Interviewer: The target is an NlpC/P60 domain-containing protein from Alphaproteobacteria: MTGRCCLSEEDCMSSINTHVLTLAEGWIGTPYRHQASTKGVGCDCLGLVRGIWRELYGQEPEVTPAYAPDWAERSGEDRLIEAAGRHFTLIDSLGEALPGDLLVFRFRAHYAAKHLGLLAADQHFIHAYEQAAVVRSALVPAWQRRVAGVYRFPEK

The starting antibody Fv, numbered sequentially along each chain, is: VH: QVQLVQSGAEVKKPGSSVKVSCKASGYTFTNDYANWVRQAPGQGLEWMGWITLDSGITYYNPKFKGRVTITADKSTSTAYMELSSLRSEDTAVYYCARGDTDRQSHYWGQGTTVTVSS VL: DIVMTQSPDSLAVSLGERATINCRSSQSLLLDDGINAVEWYQQKPGQPPKLLIYKASDRASGVPDRFSGSGSGTDFTLTISSLQAEDVAVYYCFHDNSSPTTFGGGTKVEIK

This is the structural model for those sequences.
Amino acid sequence: MTGRCCLSEEDCMSSINTHVLTLAEGWIGTPYRHQASTKGVGCDCLGLVRGIWRELYGQEPEVTPAYAPDWAERSGEDRLIEAAGRHFTLIDSLGEALPGDLLVFRFRAHYAAKHLGLLAADQHFIHAYEQAAVVRSALVPAWQRRVAGVYRFPEK
Amino acid sequence: QVQLVQSGAEVKKPGSSVKVSCKASGYTFTNDYANWVRQAPGQGLEWMGWITLDSGITYYNPKFKGRVTITADKSTSTAYMELSSLRSEDTAVYYCARGDTDRQSHYWGQGTTVTVSS
Amino acid sequence: DIVMTQSPDSLAVSLGERATINCRSSQSLLLDDGINAVEWYQQKPGQPPKLLIYKASDRASGVPDRFSGSGSGTDFTLTISSLQAEDVAVYYCFHDNSSPTTFGGGTKVEIK
Repeated sequence: MTGRCCLSEEDCMSSINTHVLTLAEGWIGTPYRHQASTKGVGCDCLGLVRGIWRELYGQEPEVTPAYAPDWAERSGEDRLIEAAGRHFTLIDSLGEALPGDLLVFRFRAHYAAKHLGLLAADQHFIHAYEQAAVVRSALVPAWQRRVAGVYRFPEK
Repeated sequence: QVQLVQSGAEVKKPGSSVKVSCKASGYTFTNDYANWVRQAPGQGLEWMGWITLDSGITYYNPKFKGRVTITADKSTSTAYMELSSLRSEDTAVYYCARGDTDRQSHYWGQGTTVTVSS
Repeated sequence: DIVMTQSPDSLAVSLGERATINCRSSQSLLLDDGINAVEWYQQKPGQPPKLLIYKASDRASGVPDRFSGSGSGTDFTLTISSLQAEDVAVYYCFHDNSSPTTFGGGTKVEIK
């Protein structure tokens, strides 16, 4: 089995991760809008990820008409993790995550347990923060403990 | 009531490994996490790492650099900590502590004494 | 790493008197949501630590009212308003602001 050694951070980051991060940064400032997915106009946490996916691949990973109207927050919790498993590569631990990887968060108190964000440099992440906008936040231990999964966008 | 019961004391030789278990009873934590904290004789508390029991996401203190592995069995509500390549300075009491998003370590196990001597 | 510096290292207090333990962090422990990521633990001889205070000032369940936490940013205080015999212990502050999370060095409280 051949091993691979990264000589620099740029060598360790996939081109897809760099692209995801660039796209996610372009969404910063997009107002929070429940169930929306329009850059600069409005999105929620799922809408941010769906928007990035559309920009990367030209279409969403699954047809959504059957489950877009009224289930996105409540019914998407288990289905989002299942859909992530179908379309993304699972990363085993937060310590192995790279900038551009998808973070899936779980909260006990409400359906926003399906919160999503994109890992950024310097222990930060980009997410659609409820009652605000797409922002860059510090990934402090309290957020780290809420991580329920780490996923990598597939290469084209 | 909630109890955390750890495995018994261990005497180990340098270079070997130890695996300590921590089983919760009286309550099942589906959204909690487990910390491992150690205390050398006469010393303070040192955080080693944590695991989320529902998702298995781990984070380790870099001080232990690949020597510590934390795992969990959600079905038995048991967390494990394995420390490899033991040295005499690893002689300590090893505690598990379970908490939630608001409280780092609300419930503590009784501690497991690990003695490393040749 | 964030360094948590406790003072004093030890302190002797008469029964019924006030004990004050200070903890200073090398960086602000105030999170974006206005929460100070600070906890206080009590450890009696031969026992595991016990959570006393979380979020700098919130008393954990079952902790007597004589224990209180205060402070913000980099300076935090644990106060025992009227020391009881059972309060003889080592007290540790702890931060949850960044990884690795760290404990203070401890403050031993004894009866004068």

Designer: Every binding verdict here comes from computed assessments of predicted structures, with nothing measured.

Interviewer: Does heavy Y33R + L53P strengthen the binder's predicted hold on the target?

Designer: No, predicted binding gets much weaker. Heavy Y33 in CDR-H1 packs against target R145 in the parent, while heavy L53 has no stable contact. The variant cannot be placed reliably. Proline may distort CDR-H2, but the two replacements cannot be judged separately here.

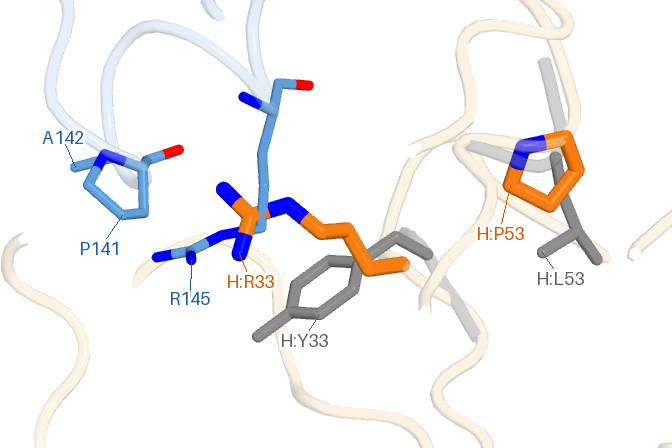
Heavy Y33R + L53P overlaid on the parent's pose near target P141, A142 and R145, with old side chains gray, new ones orange and target residues blue. In every panel, a dashed line is a polar contact in that particular model; the text follows the consensus of the predictions, so the two can differ.

Interviewer: Is heavy Q104F + light L31Q worth synthesizing if I am after higher predicted affinity?

Designer: Likely yes, as it is predicted to bind better, and it becomes the parent. Heavy 104 in CDR-H3 only grazes target R145 either way, and light 31 in CDR-L1 still rests against target V140. The contacts don't explain the gain.

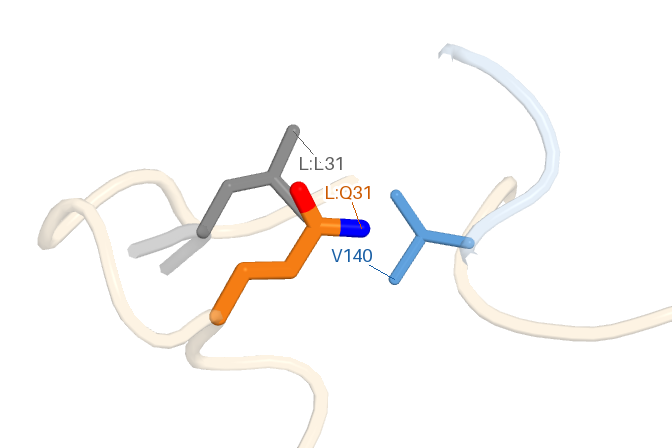
Light L31Q beside target V140.

Interviewer: With heavy T58A + light N97L, would the modelled complex be more or less stable?

Designer: Much less stable, by prediction. Heavy T58 in CDR-H2 brushes target S93, L94 and G95, and light N97 in CDR-L3 brushes target V140 and P141. The variant has no dependable pose. Both replacements remove polar groups that might support the loops.

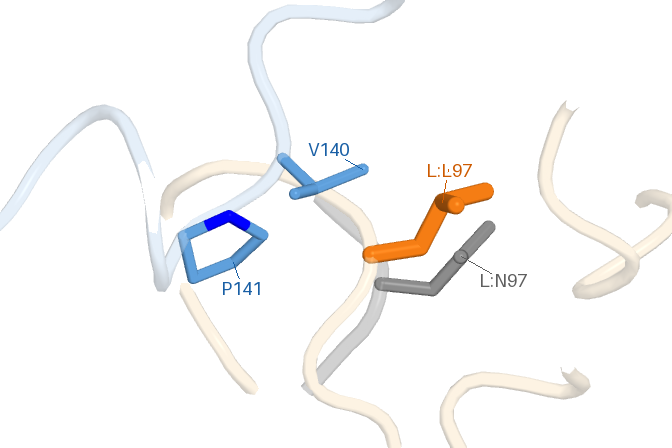
Light N97L beside target V140 and P141.

Interviewer: Is heavy I57L + light D58N expected to tighten the hold?

Designer: Yes, modelled binding strengthens, so this is the new parent. Heavy I57 in CDR-H2 lies against target A148, whereas leucine reaches target S93, V147 and V150. Branching farther from the backbone may suit that largely nonpolar patch. Heavy Y59 gains packing on target Q144, although heavy N31 loses hydrogen bonds to the backbone of target F107 and A109, and heavy T52 leaves target R145. Light 58 has no lasting contact either way, so leucine is the likelier contributor, though it isn't tested alone.

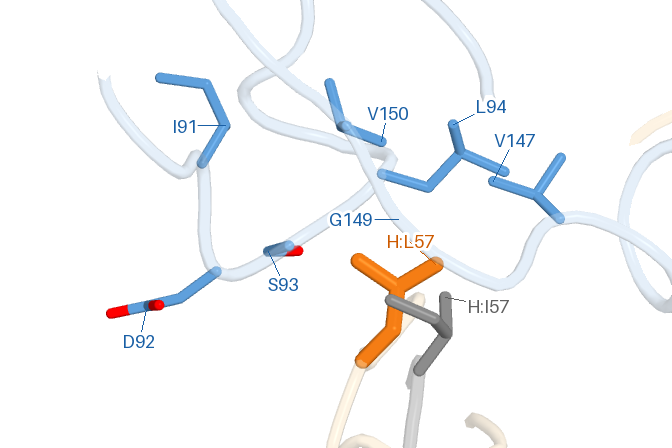
Heavy I57L among target residues including S93, L94, V147 and V150.

Interviewer: Would heavy T58V + light S98N be worth making?

Designer: No, it is predicted to bind worse. The backbone of heavy T58 hydrogen-bonds to target S93 and to the backbone of target L94. Valine keeps only the L94 bond. It has threonine's shape without the hydroxyl, which may help position this stretch of backbone. Light 98 stays at the fringe of target Q123 and P141.

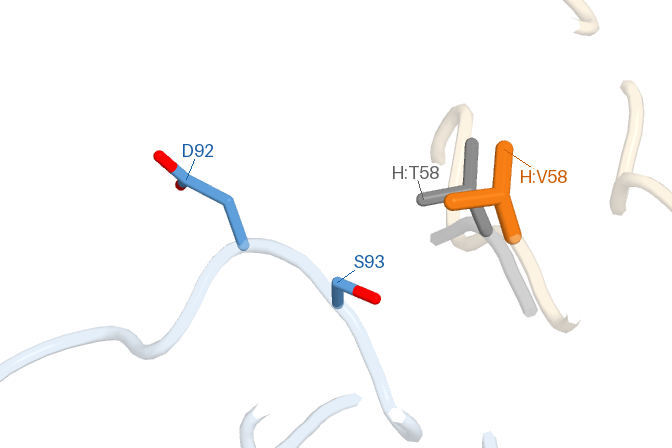
Heavy T58V beside target D92 and S93.

Interviewer: What would heavy N31W + light S99Y do to the complex's computed stability?

Designer: It is expected to fall. Light S99 in CDR-L3 hydrogen-bonds to target Q144, and tyrosine trades that bond for packing on target P141 and Q144. Heavy 31 skims target A109 before and after. Heavy D100 and T101 gain contacts with target R145 and R146, respectively, but the lost hydrogen bond may matter more.

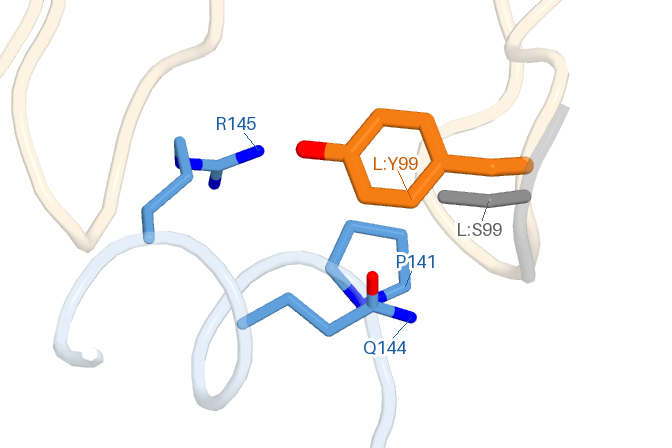
Light S99Y beside target P141, Q144 and R145.

Interviewer: Does heavy D100L + light D96G strengthen modelled binding?

Designer: No, predicted binding drops sharply. Light D96 in CDR-L3 forms a salt bridge with target R145 and packs on target P141, while glycine only grazes V140 and P141. Heavy L100 and R103 gain backbone hydrogen bonds to R145, but heavy T58 loses its bonds to target S93 and L94, and heavy Y59 leaves target G95. Removing two negative charges near an arginine is a plausible cause.

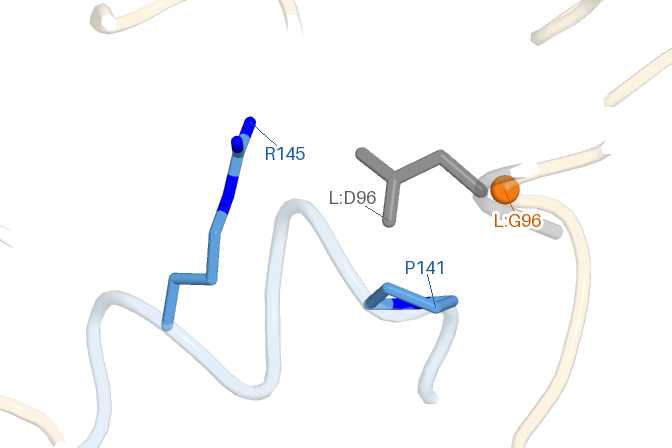
Light D96G beside target P141 and R145.

Interviewer: If I want a design predicted to bind more tightly, should I synthesize heavy T58Q + Y59K?

Designer: No, it is expected to bind worse. Heavy T58 bonds to target S93 and L94, and heavy Y59 covers target L94, G95 and Q144. Glutamine makes no lasting contact, and lysine hardly reaches Q144. The binder shifts, gaining contacts with target R145, V147 and A138 but losing packing on L94, V150 and P141. These two CDR-H2 residues seem to anchor the pose together.

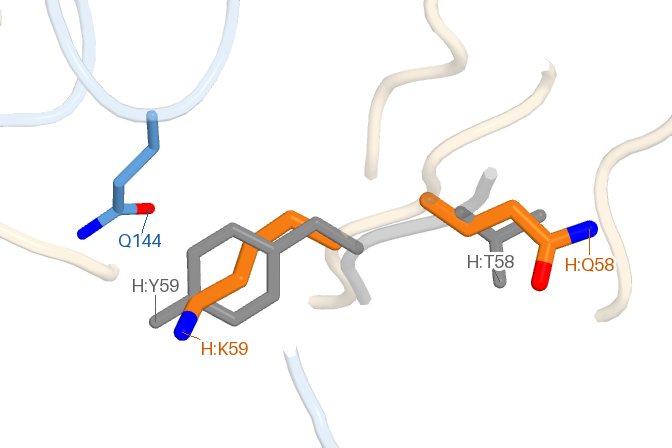
Heavy T58Q + Y59K near target Q144, with the parent overlaid on the variant's pose.

Interviewer: Would heavy D32E + light D96V make the predicted complex more or less stable?

Designer: Far less stable in the model, with no reliable pose. Heavy D32 only brushes target A109 in the parent, whereas light D96 packs on target P141 and pairs with R145. Valine cannot make that salt bridge, which is my main suspect, though heavy E32 may contribute.

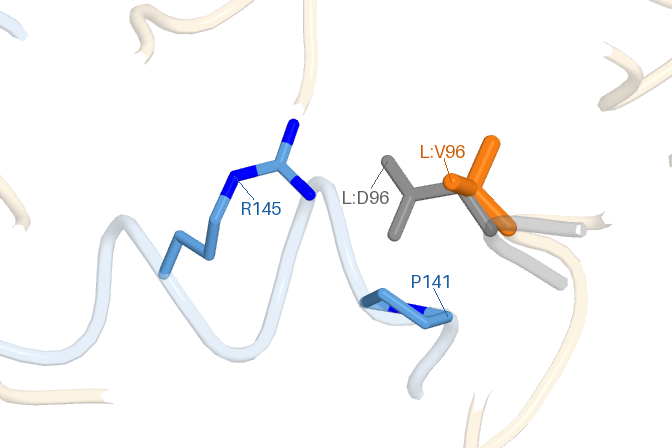
Light D96V beside target P141 and R145.

Interviewer: Is heavy Y33R + T52N expected to give a stronger hold?

Designer: Yes, predicted binding strengthens, and this becomes the parent. Heavy Y33 packs on target R145 and hydrogen-bonds to it. Arginine keeps the packing and bonds to the backbone of R145, where a carbonyl could accept its hydrogen bond despite the two side chains' like charges. Heavy N52 lightly touches target A148 as well as V147, and heavy T101 gains packing on target R146. Neither replacement earns the credit alone, but the earlier loss with Y33R + L53P now points toward the proline, albeit in a different parent.

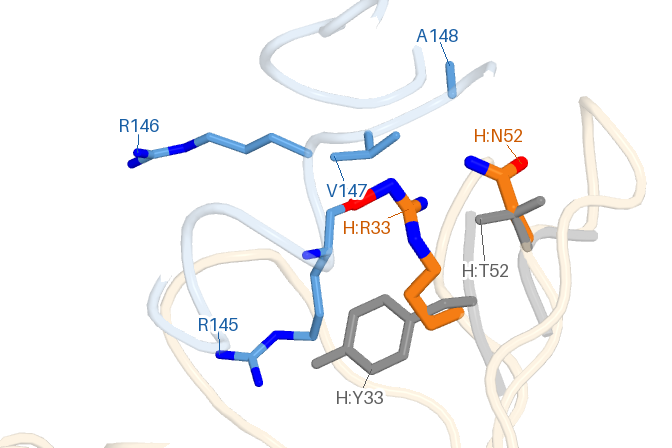
Heavy Y33R + T52N beside target R145, R146, V147 and A148.

Interviewer: Is heavy Y59D + T101S worth synthesizing?

Designer: No, it is predicted to bind much worse. Aspartate keeps contact with target L94 and bonds to the backbone of G95, but gives up the ring's packing on G95 and Q144. Serine keeps heavy 101's backbone bond to target R145 but loses packing on R146. Heavy R33 moves its bond to Q144, heavy W50 leaves R145, and heavy T58 loses a bond to target S93. Light Q31 and D32 add contacts, apparently too little to offset the smaller side chains.

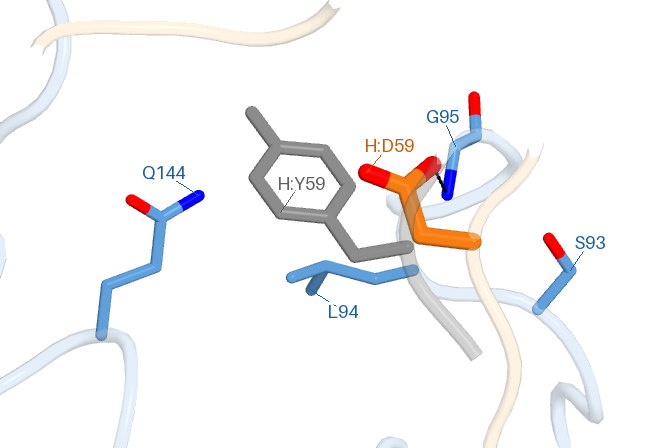
Heavy Y59D beside target S93, L94, G95 and Q144.

Interviewer: How stable would the modelled complex be with heavy S55G + Y59G?

Designer: Much less stable, the prediction says. Heavy S55 packs on target A148 and bonds to its backbone, while heavy Y59 spans target L94, G95 and Q144. The variant has no trustworthy pose. Two glycines remove both side chains and may also loosen CDR-H2.

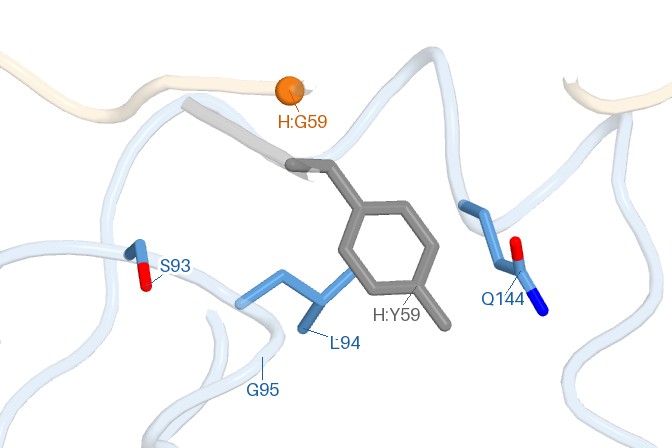
Heavy Y59G beside target S93, L94, G95 and Q144.

Interviewer: Is heavy N31Y + R103Q expected to strengthen the grip?

Designer: No, predicted binding stays roughly where it is, and the parent stays. Heavy 31 makes no consistent contact as either residue, and heavy 103 only skims target R145. Both seem too peripheral for these replacements to matter.

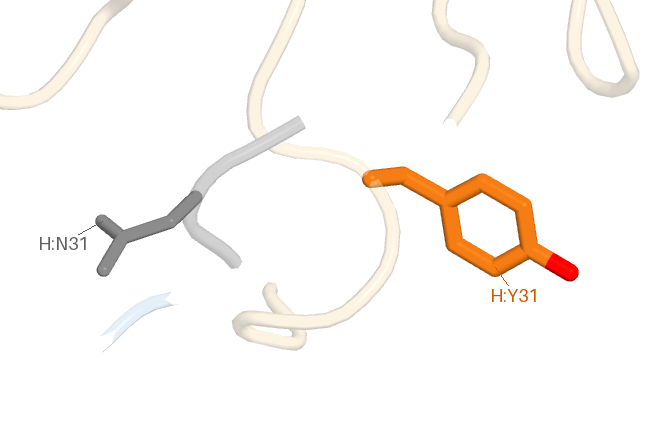
Heavy N31Y, with the parent overlaid on the variant's pose and no target residue close enough to draw.

Interviewer: Going by predicted affinity, would you synthesize heavy S55N + light D96E?

Designer: No, it is expected to bind much worse. Asparagine keeps the bond to the backbone of target A148 but loses the packing there. Glutamate keeps the salt bridge to target R145 and adds packing on P141, while heavy W50 loses its contact with R145. The contacts only partly explain so large a drop, though longer side chains may disturb a close fit.

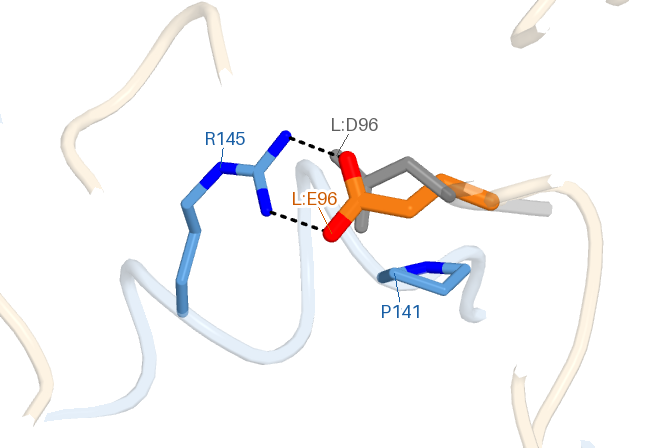
Light D96E beside target P141 and R145.

Interviewer: Which design comes out best overall?

Designer: The one carrying heavy Y33R + T52N + I57L + Q104F and light L31Q + D58N. It has a confidently modelled interface and is predicted to bind far better than the start: VH: QVQLVQSGAEVKKPGSSVKVSCKASGYTFTNDRANWVRQAPGQGLEWMGWINLDSGLTYYNPKFKGRVTITADKSTSTAYMELSSLRSEDTAVYYCARGDTDRFSHYWGQGTTVTVSS VL: DIVMTQSPDSLAVSLGERATINCRSSQSLLQDDGINAVEWYQQKPGQPPKLLIYKASNRASGVPDRFSGSGSGTDFTLTISSLQAEDVAVYYCFHDNSSPTTFGGGTKVEIK

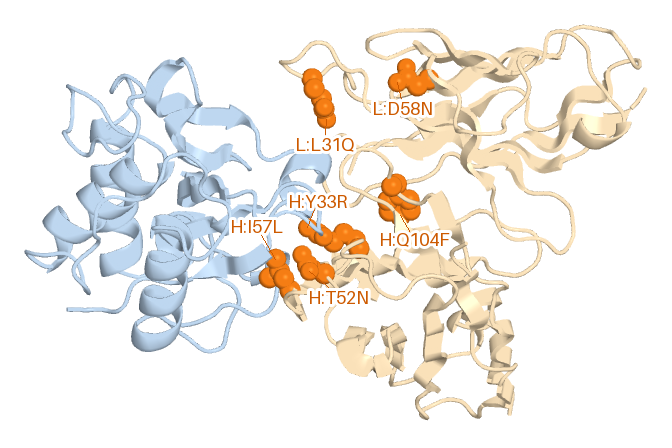
The whole final complex, with the target pale blue, the binder pale orange and side chains that differ from the start as orange spheres.

Interviewer: What does this target want from a binder?

Designer: The predictions favor surrounding target R145, with an aspartate at light 96 for the salt bridge, heavy R33 and W50 packed against it, and backbone hydrogen bonds from heavy D100 and T101. A small hydroxyl side chain at light 99 suits neighboring target Q144, and light Q31 rests on target V140.

In CDR-H2, they favor serine at heavy 55 against target A148, leucine at 57 over target L94, V147 and V150, threonine at 58 bonding along target D92 to L94, and tyrosine at 59 across target L94, G95 and Q144.

They argue against replacing heavy S55, T58, Y59 or light D96, even with similar residues, and against bulk at light 99 or proline at heavy 53. Since every design changes two residues, each of these preferences remains an inference.